# A nanobody against a Pseudomonas DUF1654 protein

A histidine on one of the target's helices lay within reach of all three binding loops of the starting nanobody. The target was a DUF1654 domain-containing protein from Pseudomonas, possibly just one domain of it. The structures and outcomes that follow are a model's predictions, plausible but never checked by experiment.

Target sequence: MEAHSLDRQSAKTYAALTRRIHAAVHSRLAQAEHQVIIRREPHESQSDWDRLIEEIRDAEVVTITPRPDGSAHLAWYVENEL

Starting nanobody: QVQLQESGGGLVQAGGSLRLSCAASGRTFRLYAMGWFRQAPGKEREFVAAVSWDGSSTYYADSVKGRFTISRDNAKNTVFLQMNSLKPEDTAVYYCAGLSLVRTDVYSDRYNYWGKGTQVTVSS

Predicted structure:
């Protein structure tokens, strides 16, 4: 429990994780399909991952579906008016 | 859920300055790009400025470049719009808005969350 505390080091690792996930969702393919599968990398902490997933789940426009292999499928709706 | 509340509007003479603030509630603020829009009576709502989730990128409408500065303080869950060299044409209701982390269309008015707006009136 205490091993998952959010201190200054956790803030840096959380920011790095968040930047990686932003890049994944902003990729050309993810934006074209309005979906992406994300996975925690071995060097990333489970506590940072769980925090980020919970924050994304609170977003009204994103649906998260856990997958059997531990990854998560993110899907979102964007009104097509272009 | 994100709730947004603007403040700092008011009446100011042309050439003056105002600083708008947008307080965000909810734990997901740090994931969003944030923007400011404005709407004058009888006109369509128009883009003013936006800032990326980490503050590394800023975007401005041509009509405000060099006069307005957007910034964010993620520790305080707050976005700011510093408005200098104000003109009567800047008179409008200013809205703070949040764009979900999955969106990239910072210039469009299709933001996901909106504040209630704050009036800015610039007298000549």
């Amino acid at each position: 429990m205490e091993a998952h505390s959010l201190d200054r080091q956790s803030a840096k690792t959380y920011a790095a994780l968040t930047r990686r996930i932003h890049a994944a969702v902003h990729s050309r393919l993810a934006q074209a399909e309005h979906q992406v599968i994300i996975r925690r990398e071995p060097h990333e902490s489970q506590s940072d991952w769980d925090r980020l997933i919970e924050e994304i789940r609170d977003a009204e426009v994103v649906t998260i579906t856990p997958r059997p292999d531990g990854s998560a499928h993110l899907a979102w709706y964007v009104e097509n008016e272009l | 859920q994100v709730q947004l509340q603007e403040s700092g509007g008011g009446l100011v003479q042309a050439g003056g300055s105002l600083r708008l603030s947008c307080a965000a509630s909810g734990r997901t603020f740090r994931l969003y790009a944030m923007g400011w829009f404005r709407q004058a009576p009888g006109k369509e709502r128009e883009f003013v400025a936006a800032v990326s989730w980490d503050g590394s990128s800023t975007y401005y409408a041509d009509s405000v470049k060099g006069r307005f500065t957007i910034s964010r303080d993620n520790a305080k869950n707050t976005v700011f719009l510093q408005m200098n060299s104000l003109k009567p044409e800047d008179t409008a209701v200013y809205y703070c808005a949040g764009l979900s982390l999955v969106r990239t269309d910072v210039y469009s008015d299709r933001y996901n969350y909106w504040g209630k707006g704050t009036q800015v009136t610039v007298s000549s």

Numbering runs sequentially along each chain, with no antibody scheme. That histidine was target H22, touched by binder L31 in CDR1, W53 in CDR2 and L101 in CDR3. Nearby, the target offered nonpolar V25, I56 and W76, and an acidic stretch including E55, D58 and E60. Each variant was built on the best design so far, the reference, and compared with it.

## R to S at position 30, W to H at 53, Y to W at 113

This variant came out ahead in the prediction and became the reference. In CDR1, R30 had sat near the like charge of target R51, whereas serine hydrogen-bonded to target E55. In CDR2, histidine kept tryptophan's contact with target H22 but gave up T18 and R19. In CDR3, W113 lay against target A59, replacing tyrosine's hydrogen bond to the E60 backbone. Relief of charge repulsion may have helped, though no mutation was tested alone.

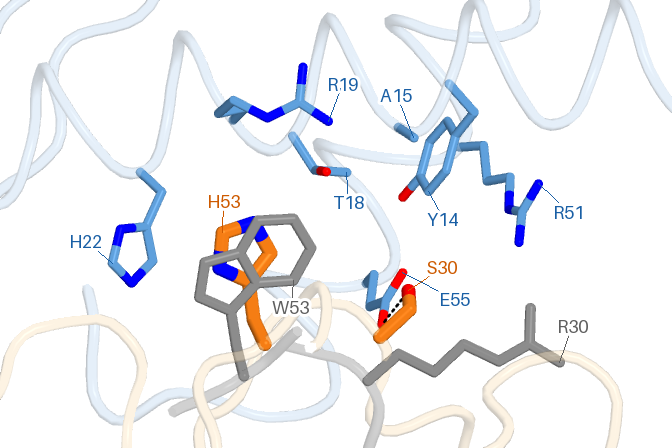
W to H at 53 and R to S at 30 near target T18, R19, H22, R51 and E55, with old side chains gray, new ones orange and target residues blue. Dashes in these pictures mark polar contacts in a single prediction; the text counts only contacts that most of the models share.

## R to G at position 103, W to Y at 113

Computed binding went down sharply with these CDR3 mutations. Position 103 only grazed target H26 with either residue, while Y113 lost tryptophan's packing on target A59. Binder Y32 and V102 also lost hydrogen bonds, to the target's E55 backbone and Q31 respectively. Glycine may have loosened the loop, but its share of the loss could not be separated.

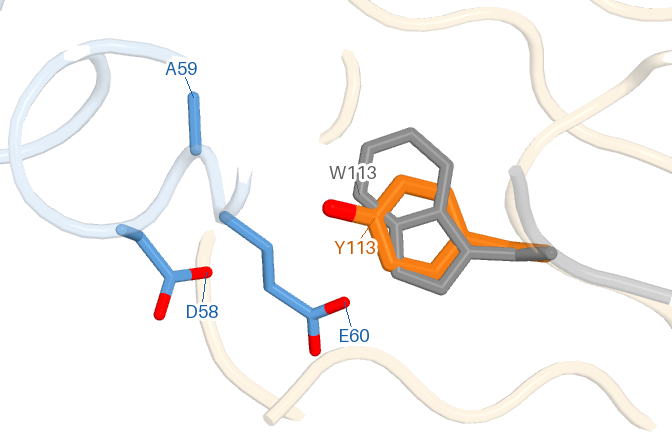
W to Y at 113 beside target D58, A59 and E60.

## Y to F at position 32, S to T at 100

This pair was predicted to be severely damaging, and the model could not place the binder reliably. Y32 in CDR1 had hydrogen-bonded to the backbone of target E55 and rested on A59, while S100 in CDR3 had made no lasting contact. Phenylalanine lacks the hydroxyl for such a bond, a plausible cause, although branching at position 100 may also have mattered.

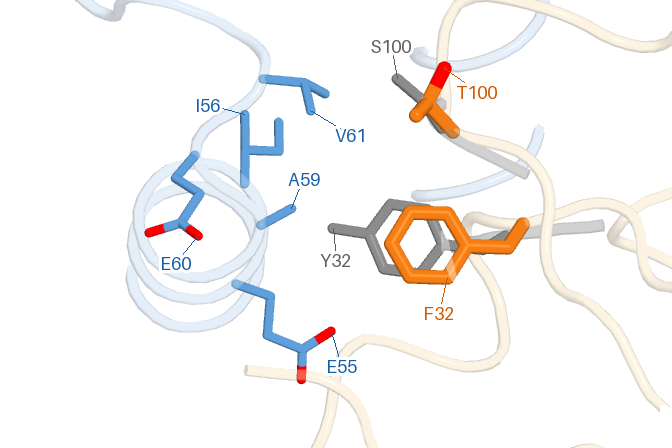
Y to F at 32 and S to T at 100 near target E55, I56, A59 and V61.

## F to A at position 29, S to T at 30, H to L at 53

The variant scored far below the reference, and the binder shifted on the target. In CDR1, A29 reached target Y14, H22 and E55, although F29 had had no steady partner. T30 traded serine's bond to target E55 for packing on I56, A59 and V61. In CDR2, L53 lost touch with target H22. Perhaps F29 had supported the loop from within, so that the new contacts reflected a displaced loop.

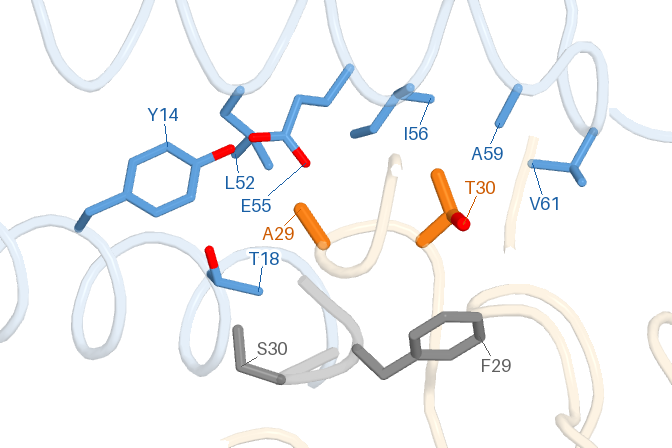
S to T at 30 and F to A at 29 near target Y14, E55, I56 and V61, with the old binder laid onto the new pose.

## T to H at position 104

Computed binding fell with this CDR3 mutation. Threonine had nestled against target H26 and Q31, but histidine kept only H26, and binder V102 lost its packing on target V25. The larger ring probably nudged this part of the loop out of position.

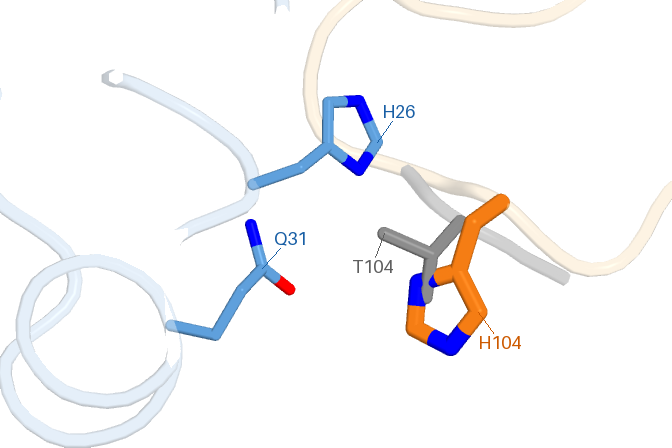
T to H at 104 beside target H26 and Q31.

## L to M at position 31

Methionine in this CDR1 position came out behind in the prediction. Leucine had packed against target T18, L52 and E55, while methionine reached I21 and let go of E55. Both are hydrophobic, so the compact, branched shape of leucine seemed the better fit between these helical residues.

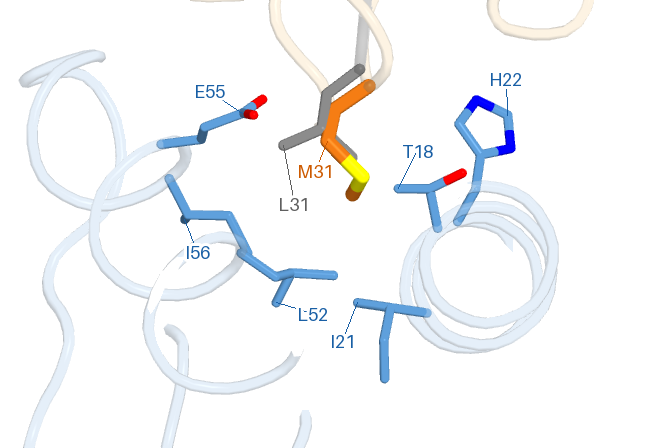
L to M at 31 among target T18, I21, L52 and E55.

## S to D at position 100

This CDR3 mutation was predicted to be tolerated, with no real gain, and the reference stayed. Unlike serine, aspartate touched target V61, and binder L31 and H53 gained hydrogen bonds to target H22 and T18. The cost of placing a negative charge near an acidic stretch may have cancelled those gains.

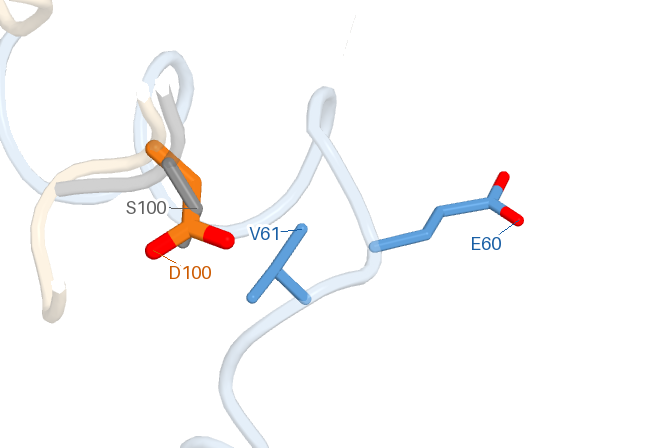
S to D at 100 beside target E60 and V61.

## D to H at position 54

The variant scored below the reference. D54 in CDR2 had formed a salt bridge with target R19. Histidine still hydrogen-bonded to that arginine and lay against it, and binder L31 and H53 picked up contacts. The lost charge pairing apparently outweighed these additions.

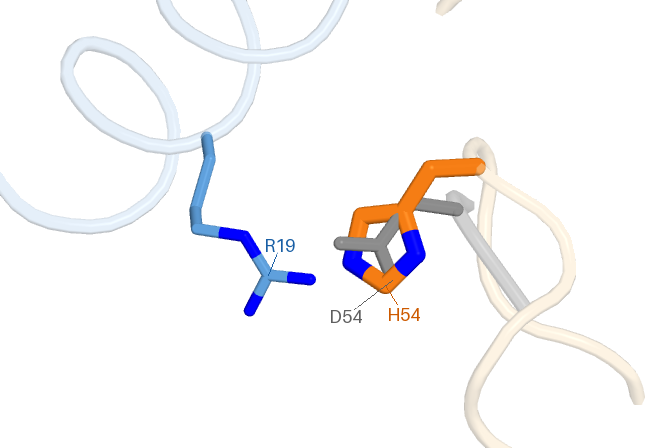
D to H at 54 beside target R19.

## Y to F at position 32, D to S at 54

Computed binding dropped steeply, leaving no dependable pose. The mutations removed the CDR1 hydroxyl available to the target's E55 backbone and the CDR2 charge paired with target R19. Both variants carrying F32 had now fared very badly, which cast suspicion on it without isolating it.

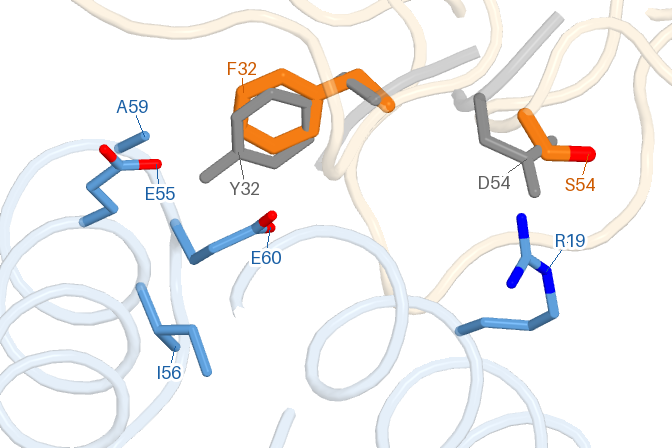
Y to F at 32 and D to S at 54 near target R19, E55 and A59.

## F to R at position 29, S to P at 100

These mutations were predicted to be highly damaging, and no convincing complex emerged. Neither F29 in CDR1 nor S100 in CDR3 had steadily touched the target, so lost contacts offered no explanation. A charge in place of an aromatic ring, or proline's constrained backbone, might have distorted either loop.

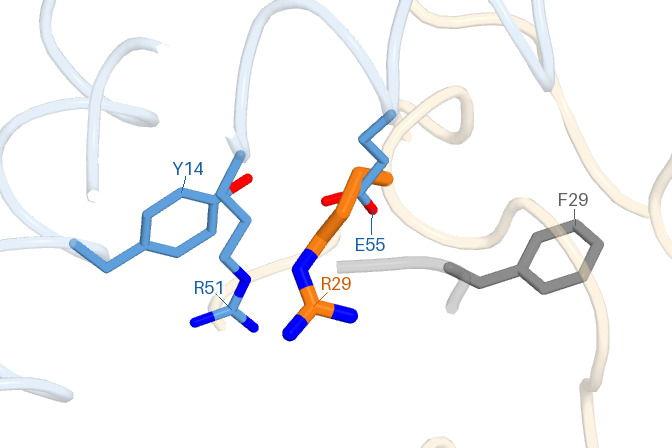
F to R at 29 near target Y14, R51 and E55, with the variant laid onto the earlier design's pose.

## L to N at position 101, V to F at 102, T to S at 104

This CDR3 variant came out far behind in the prediction, with its placement uncertain. L101 had covered target H22, V25 and I56, V102 had met V25 and W76, and T104 had met H26 and Q31. The backbone at 101 and 102 had also hydrogen-bonded to target H26 and Q31. A polar asparagine, a bulky phenylalanine or a trimmed serine could each have spoiled that close fit.

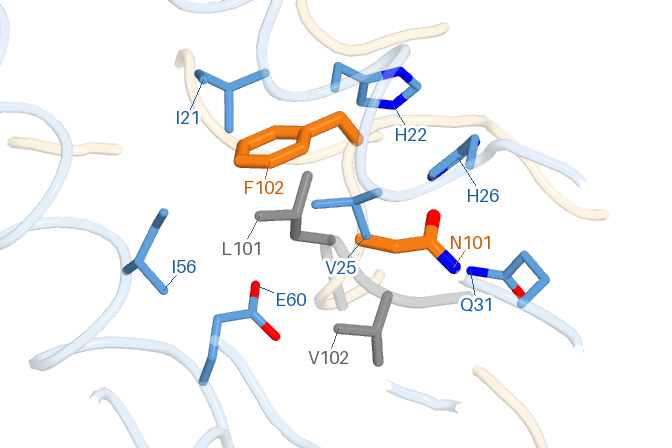
V to F at 102 and L to N at 101 near target H22, V25, H26, Q31 and I56, with the variant laid onto the earlier design's pose.

## D to P at position 105

This single CDR3 mutation sent computed binding far down. Neither residue kept a contact with the target, yet binder T104 came off target H26 and binder D54 lost its salt bridge to R19. The effect was probably indirect, with proline altering the loop's shape and how the binder sat.

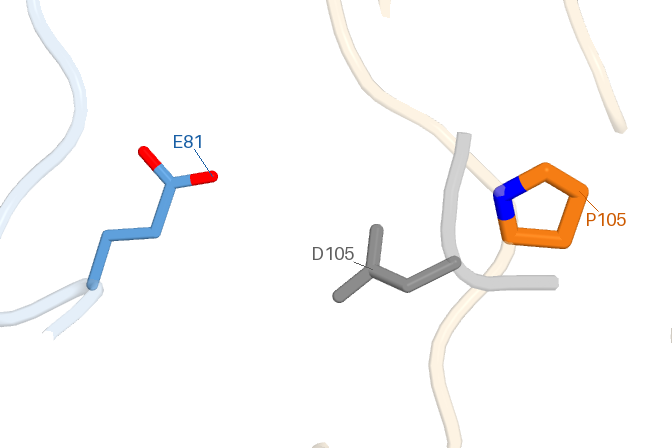
D to P at 105, shown with target E81.

## R to N at position 27, H to L at 53, T to S at 104

The variant scored well below the reference, a large predicted loss. R27 in CDR1 had hydrogen-bonded to the backbone of target D58 and lain along D58 and A59, whereas asparagine scarcely reached the target. In CDR3, S104 only brushed target H26. L53 in CDR2 did pack on target T18 and H22, so the shortened side chains at 27 and 104 were the more visible suspects.

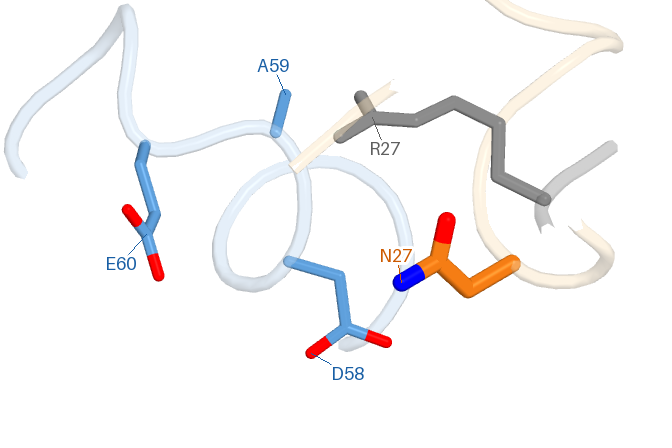
R to N at 27 beside target D58, A59 and E60.

## S to H at position 100

Histidine at this CDR3 position was predicted to be advantageous, and the variant became the reference. Where serine had made no steady contact, histidine hydrogen-bonded to the backbone of target I56 and packed against I56, V61 and V62. Binder H53 gained a bond to target H22, while R27 lost its bond to the D58 backbone and Y32 and W113 left A59. The ring appeared to fill unused space and satisfy a backbone group without bringing aspartate's negative charge.

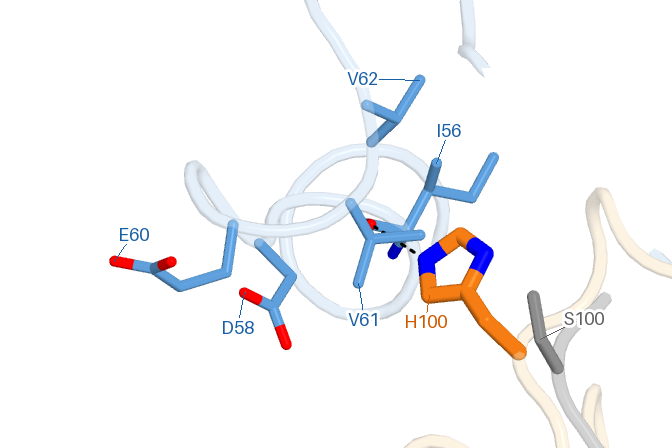
S to H at 100 among target I56, V61 and V62.

## L to F at position 31, D to F at 105

Computed binding went down heavily, and the model settled on no trustworthy pose. L31 in CDR1 had fitted against target T18, L52 and E55, while D105 in CDR3 had had no steady partner. Phenylalanine may have crowded the first site or disturbed the loop at the second.

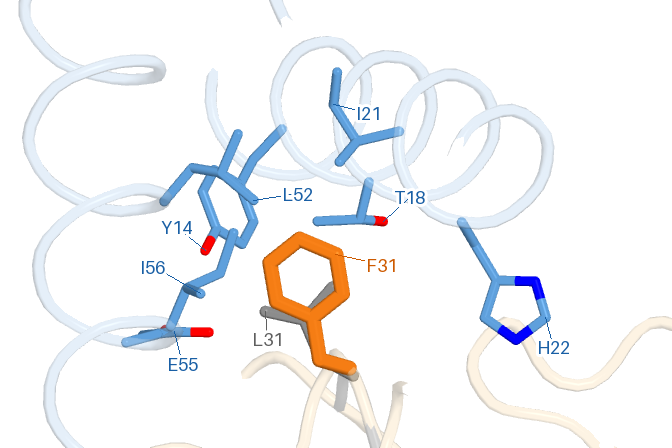
L to F at 31 among target T18, L52, E55 and I56.

## T to K at position 28, L to F at 31, L to N at 101

Together these were predicted to be very damaging, again without a reliable pose. In CDR1, T28 had hydrogen-bonded to target E55, with L31 packed alongside. In CDR3, L101 had covered target H22, V25 and I56. Changing the shape of one leucine and making the other polar probably undermined the hydrophobic packing, though lysine could have contributed.

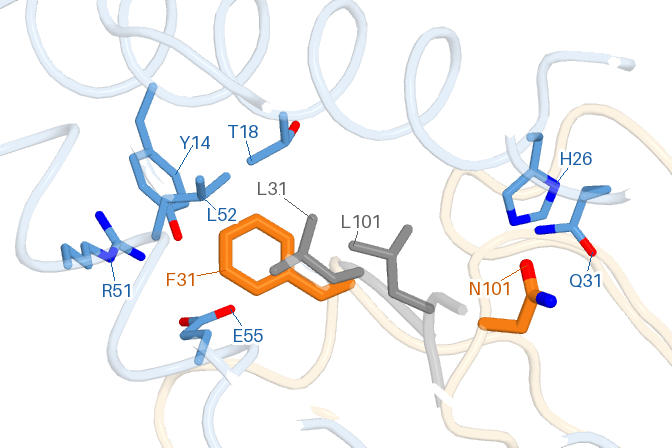
L to F at 31 and L to N at 101 near target T18, H26, L52 and E55, with the variant laid onto the earlier design's pose.

## L to M at position 101, W to Y at 113

These CDR3 mutations scored above the reference in the prediction and were kept. Methionine left target V25 but preserved packing on H22 and I56 and the backbone bond to H26. W113 had by then only skimmed target D58, whereas tyrosine packed against it and hydrogen-bonded to it. Binder Y32 also switched its bond from the target's E55 backbone to D58.

Tyrosine hydroxyls suit an acidic partner, but the credit could not be divided between the mutations. Y113 had fared very differently alongside G103, before H100 arrived, so its value probably depended on its neighbours.

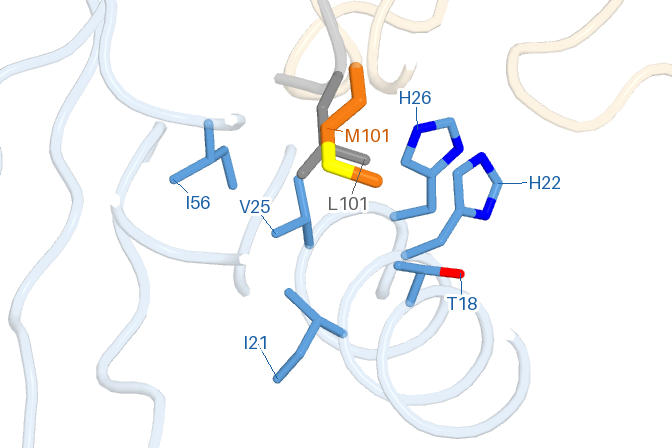
L to M at 101 among target H22, V25, H26 and I56.

## The resulting design

That last variant was the overall best, with a confidently modelled interface and computed binding far above the start. It carried R to S at position 30, W to H at 53, S to H at 100 and L to M at 101, while position 113 had returned to tyrosine.

Final nanobody: QVQLQESGGGLVQAGGSLRLSCAASGRTFSLYAMGWFRQAPGKEREFVAAVSHDGSSTYYADSVKGRFTISRDNAKNTVFLQMNSLKPEDTAVYYCAGLHMVRTDVYSDRYNYWGKGTQVTVSS

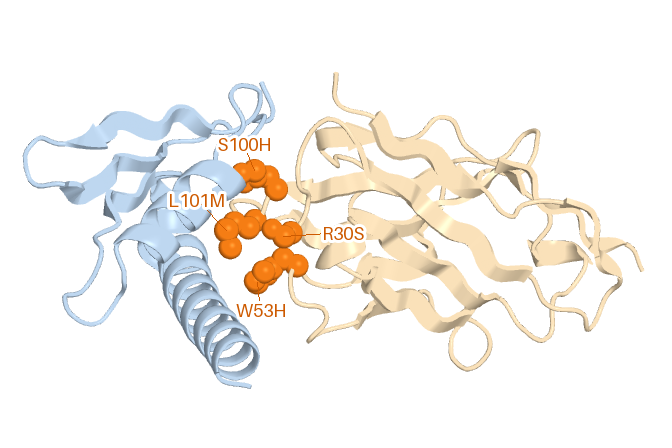
The whole final complex, with the target pale blue, the binder pale orange and side chains that differ from the start as orange spheres.

## What this target wants

The predictions favored hydrophobic side chains of moderate size over the target's helices: leucine at binder position 31 against T18, E55 and I56, methionine or leucine at 101 against H22 and I56, and valine at 102 against V25 and W76. They preferred threonine to histidine at 104, beside target H26 and Q31. Histidine at 100, meeting target I56 and V61, was the only gain traced to a single mutation.

Around that core, the favored designs offered hydrogen-bonding groups to the acidic stretch: binder S30 to target E55, Y32 and Y113 to D58, and R27 to the R57 backbone. They kept histidine at 53 against target H22, and aspartate at 54 outperformed histidine opposite target R19.

The predictions argued directly against methionine at 31 and proline at 105. Less certainly, because these changes came in combinations, they discouraged arginine at 30 near target R51, phenylalanine at 31 or 32, asparagine at 101, glycine at 103 and replacing F29. Extra contacts alone did not raise computed binding, and even a residue that stayed off the target could matter, probably by holding a loop in shape.